A site made of exposed β-strands poses a double chemical problem: a binder has to satisfy backbone hydrogen-bond donors and acceptors while fitting its side chains among a mix of hydrophobic and charged neighbours. Here the site belonged to a bacterial transferase hexapeptide repeat protein from Helicobacteraceae, and its partner was a 94-residue minibinder.

Target sequence: MAIFTNNDKQTIGNSGNTSIISQGTRIKGDIVSECNLHIDGSLEGSIIAKSNVVIGKSGNVNGSINAEHLVVSGKLMGNCECSIVEILPQGRIEGEVRARELIIEKTAEFVGHSITHKDNEIKHSFDKSKNIPSNTPKKVENVGDTK

Starting binder: GEEIEGNNLFYNKNNDIAYLVLFYKNSDKVYLYAYDLKTKKLVKRILDEENYGRIRIRPEGLENEGAEPELVEDEEEAERVLKELEEELKRIQQ

All structures and binding outcomes below were computed, not measured. In the starting model, binder L9 and Y11 paired with the backbone of target F110, G112 and S114, while binder I55 and I57 paired with target I104 and L102. Each trial modified the best sequence so far, the working design.

Trial 1 changed N to L at position 8, and in silico, affinity declined. The binder's asparagine had hydrogen-bonded to the backbone of target A108 and F110. Leucine's side chain cannot do that, which may be why the variant could not be placed reliably.

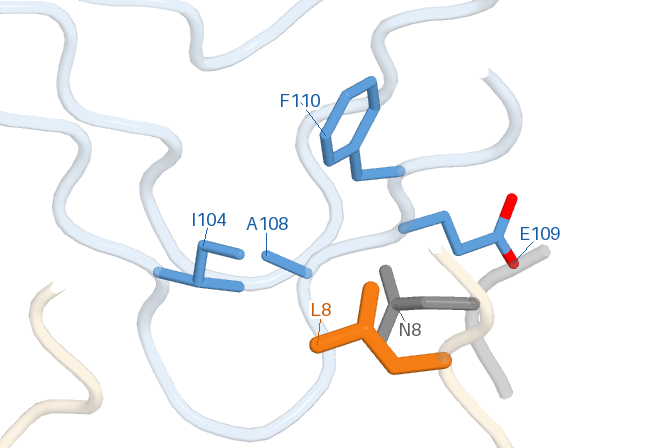
N to L at position 8, with the old side chain gray, the new one orange, and target I104, A108, E109 and F110 blue. Here and below, any dashes link polar atoms that lie close in one sampled model; only those that persist from model to model count as bonds in the text.

Trial 2 combined N to Y at position 14 with R to K at position 54, which calculations indicated disfavored complex formation. Binder N14 had bonded to the backbone of target T116, and binder R54 had formed salt bridges with target E86 and E105. No trustworthy pose emerged, and either mutation could have been responsible.

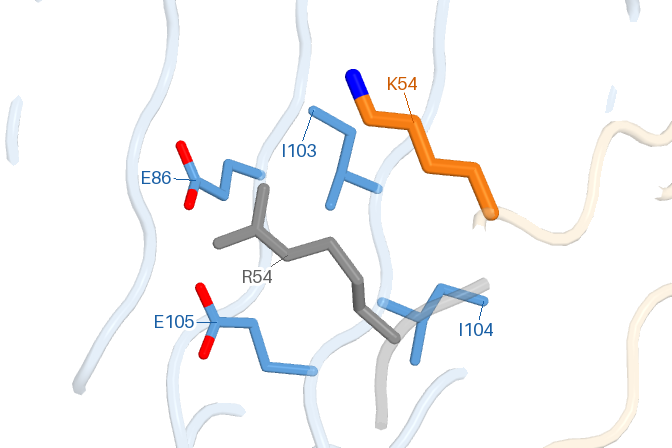
R to K at position 54, overlaid on the earlier pose, with target E86, I103, I104 and E105.

In trial 3, as a result of N to R at position 7 and I to L at position 55, predicted affinity increased. Binder L55 kept the backbone pairing with target I104 and added packing against it, while position 7 stayed peripheral. Binder E49 also gained a salt bridge to target K106. Neither mutation was tested alone, and both entered the working design.

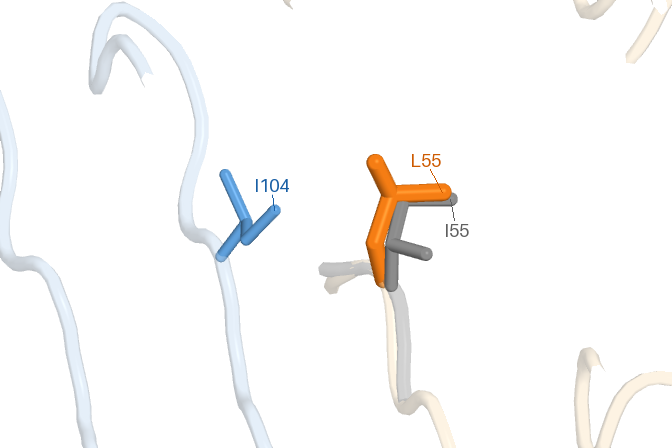
I to L at position 55, beside target I104.

Carrying F to V at position 10 in trial 4, the binder formed a far weaker predicted interaction. Its phenylalanine had rested against target F110, and the variant had no dependable pose. Valine suits strands but was probably too small to replace the ring.

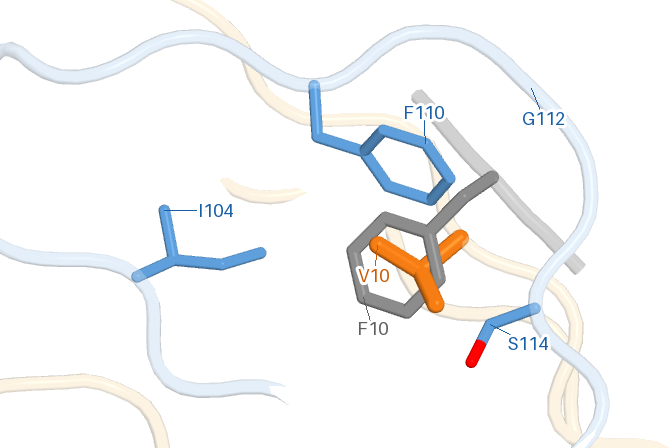
F to V at position 10, with target I104, F110, G112 and S114.

For trial 5, with K to E at position 13 and F to Y at position 23, modelled affinity rose. Binder position 13 traded a salt bridge with target E96 for a hydrogen bond to target H113, keeping its backbone pairing. Binder Y23 only grazed target K106, where phenylalanine had packed. The contacts did not reveal which mutation helped, and both were carried forward.

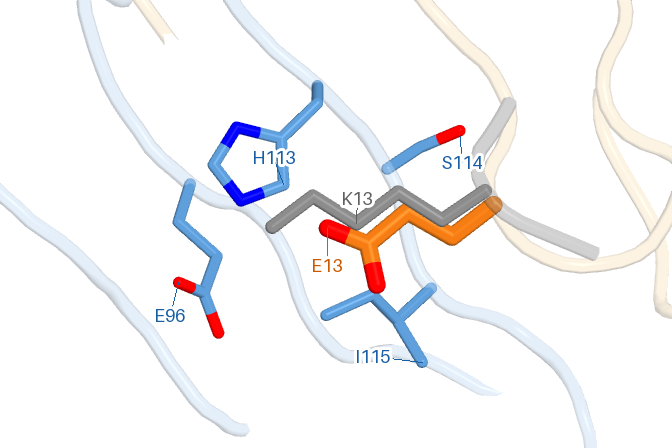
K to E at position 13, with target E96, H113, S114 and I115.

Trial 6 paired E to Q at position 13 with I to S at position 57, and computed affinity declined sharply. Binder Q13 lost the contacts with target H113, and binder S57 no longer reached target I104. Binder L55 lost its packing there too, and hydrogen bonds to target T116 dropped away. Both mutated residues kept their backbone pairing, suggesting that pairing alone was insufficient.

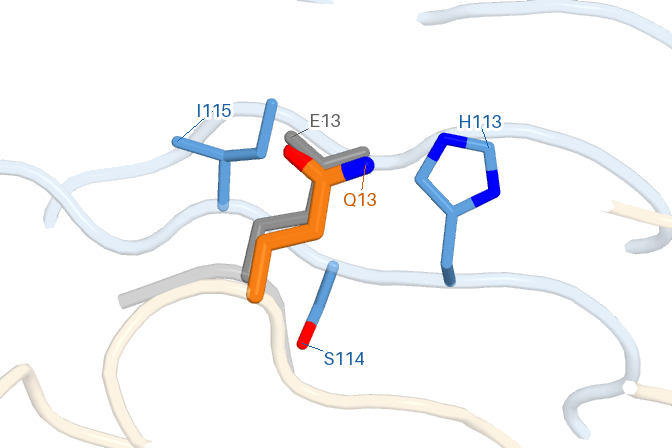
E to Q at position 13, with target H113, S114 and I115.

Trial 7 introduced N to E at position 14 and E to G at position 88, which were calculated to disfavor binding. Binder E14 lay against target I115 and T116 without asparagine's hydrogen bonds. Binder E88 had made only glancing contact, though glycine could have destabilized its helix.

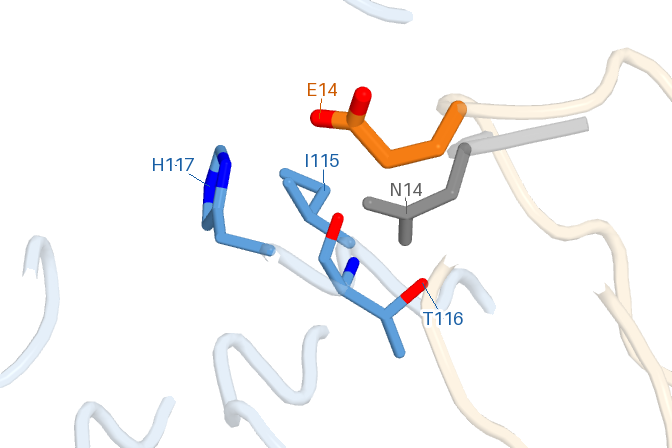
N to E at position 14, with the old binder overlaid on the new pose, near target I115, T116 and H117.

With N to H at position 14 and L to F at position 55 in trial 8, expected affinity decreased. Binder F55 retained leucine's contacts with target I104, but binder positions 14 and 58 both lost hydrogen bonds to target T116. That pointed toward the histidine without isolating it.

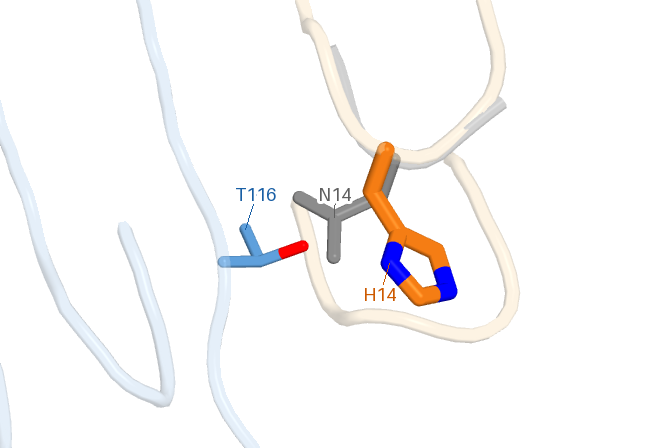
N to H at position 14, with the old binder overlaid on the new pose, beside target T116.

In trial 9, carrying N to A at position 8 and N to K at position 14, the binder formed a weaker modelled interaction than the working design. The two amides had hydrogen-bonded to target F110 and T116 respectively, whereas their replacements merely brushed the surface.

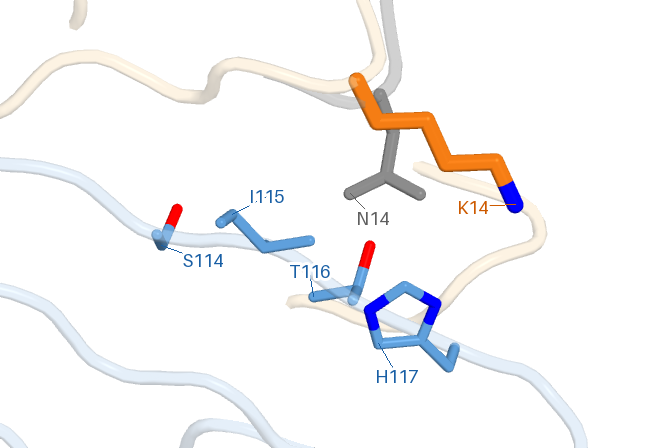
N to K at position 14, with target S114, I115, T116 and H117.

For trial 10, N to D at position 12, predicted affinity rose by a large margin, and the mutation was kept. Both side chains scarcely contacted target S114, although binder R7 gained a backbone hydrogen bond to target E109. The new charge may have acted indirectly, but the local contacts did not explain so large a gain.

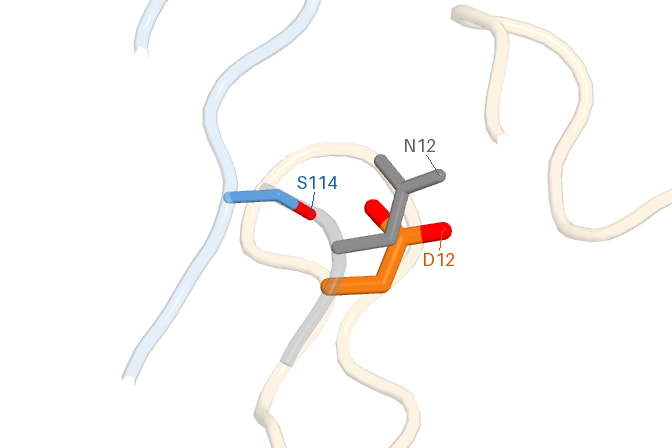
N to D at position 12, beside target S114.

Trial 11 changed R to V at position 7 and Y to R at position 52, and in silico, affinity declined. Binder V7 preserved the backbone bond to target E109. Binder R52 largely gave up tyrosine's packing against target K106, plausibly because like charges make poor neighbours.

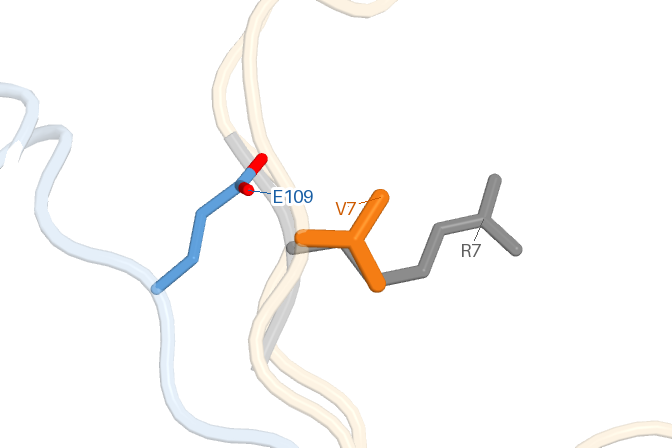
R to V at position 7, beside target E109.

Trial 12 combined E to Y at position 5 with N to E at position 14, which calculations indicated disfavored the complex. Binder Y5 gained packing against target T107, but binder E14 again lacked the hydrogen bonds to target T116. A repeat decline with a different partner mutation strengthened the case for asparagine.

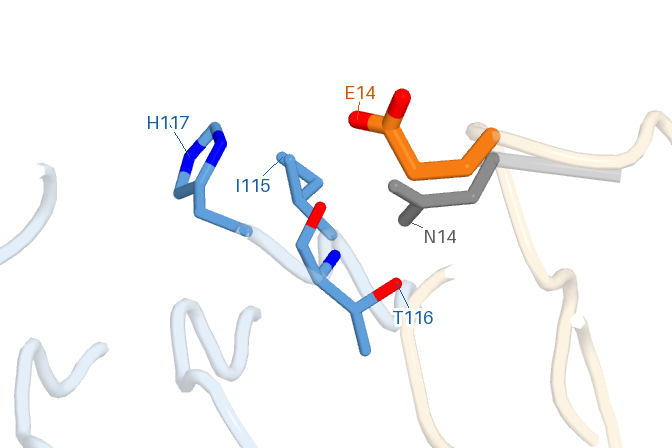
N to E at position 14 near target I115, T116 and H117, with the old binder superposed on the new pose.

In trial 13, following F to N at position 10 and I to L at position 57, computed affinity decreased greatly. Binder N10 still touched target F110 and added a hydrogen bond to target S114, but binder positions 55 and 57 both stopped packing against target I104. New polar contacts apparently could not replace the hydrophobic fit.

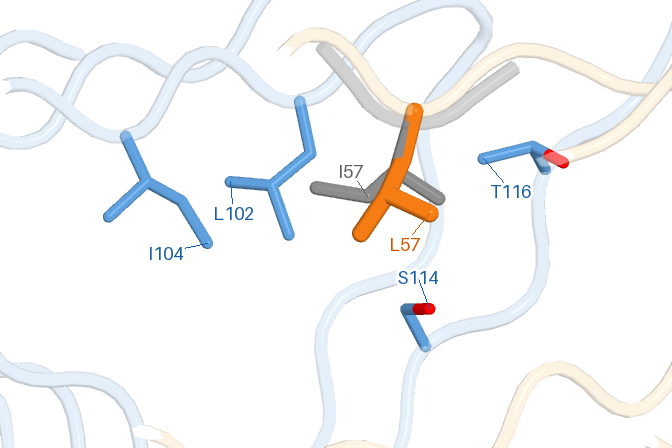
I to L at position 57, with target L102, I104, S114 and T116.

Carrying R to W at position 56 in trial 14, the binder was predicted to interact more weakly. Tryptophan lay against target E101 and I103 but forfeited arginine's salt bridge to that glutamate, suggesting that charge mattered more than bulk here.

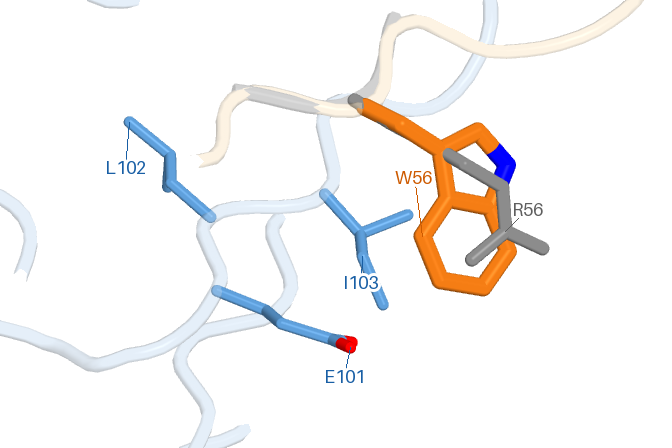
R to W at position 56, with target E101, L102 and I103.

For trial 15, P to G at position 59, modelled affinity fell. Proline had nestled against target T116, H117 and K118, whereas glycine made only faint contact. Lost packing and a looser binder loop were both plausible causes.

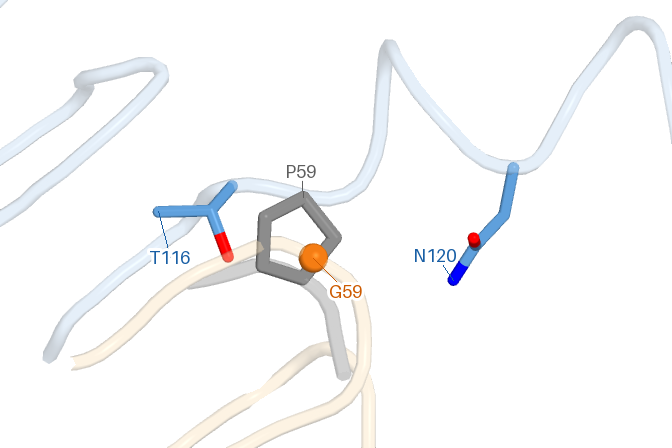
P to G at position 59, with the old binder overlaid on the new pose, near target T116 and N120.

Trial 16 changed N to F at position 8, and in silico, affinity declined steeply. The ring packed against target I104 and F110, but the amide's hydrogen bond vanished, as did the backbone bonds from binder R7 to target E109 and binder L9 to target F110. The added bulk seemed to disturb the strand pairing.

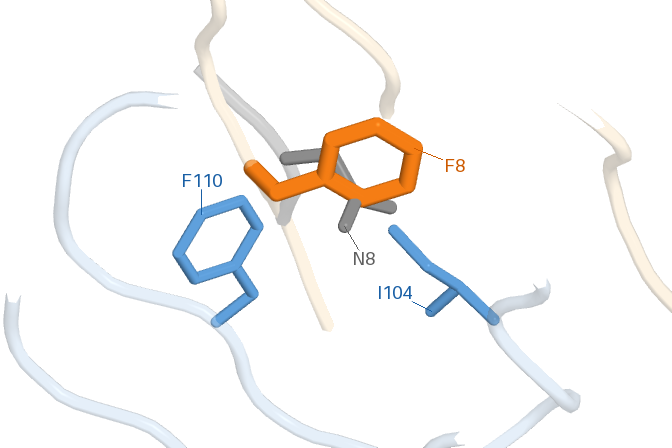
N to F at position 8, with the old binder overlaid on the new pose, near target I104 and F110.

Trial 17 paired Y to R at position 23 with P to A at position 59, which were calculated to be roughly neutral toward complex formation. Binder positions 23 and 52 lost packing against target K106, while binder E49 gained some. Binder A59 still packed against target K118 and made a backbone hydrogen bond to target T116. These shifts may have cancelled out, and the working design stayed unchanged.

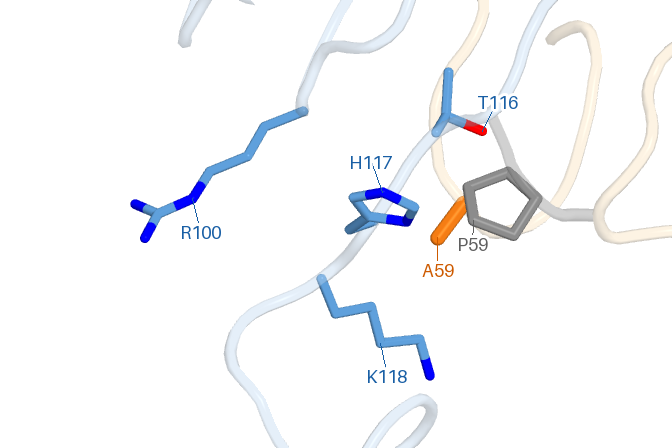
P to A at position 59, with target R100, T116, H117 and K118.

The best design overall came from trial 10 and carried R7, D12, E13, Y23 and L55. Its interface was modelled with confidence, and its predicted binding was far better than that of the start.

Final binder: GEEIEGRNLFYDENNDIAYLVLYYKNSDKVYLYAYDLKTKKLVKRILDEENYGRLRIRPEGLENEGAEPELVEDEEEAERVLKELEEELKRIQQ

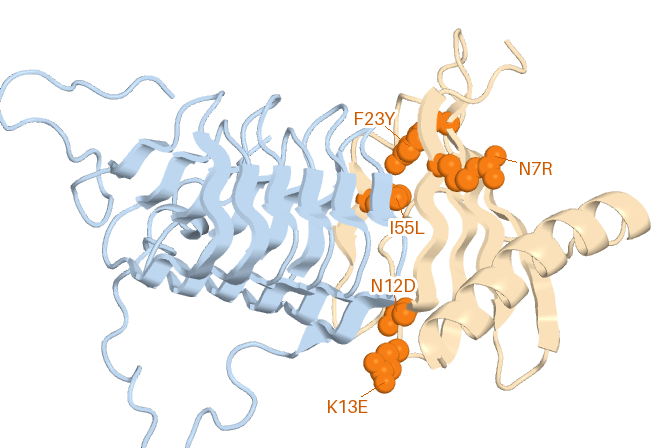
The final complex, with the target pale blue, the binder pale orange, and side chains that differ from the start as orange spheres.

The predictions favored a binder that paired with both target strands, through binder positions 9, 11 and 13 on one side and 55 and 57 on the other. Hydrophobic fit supported that pairing, with binder F10 against target F110 and binder L55 and I57 against target I104. Small amides appeared to serve as anchors, binder N8 bonding to the backbone of target F110 and binder N14 to target T116, although positions 14, 55 and 57 were never mutated alone.

Around that core, the favored design set binder R54, R56 and R58 against target E105 and E101, tyrosines 23 and 52 against target K106, and P59 against target T116 to K118. It also had acidic residues at binder positions 12 and 13, with the clearest evidence for D12. The predictions argued against shrinking the hydrophobic side chains, replacing either anchoring asparagine, putting glycine at position 59, or trading the salt bridge at position 56 for bulk.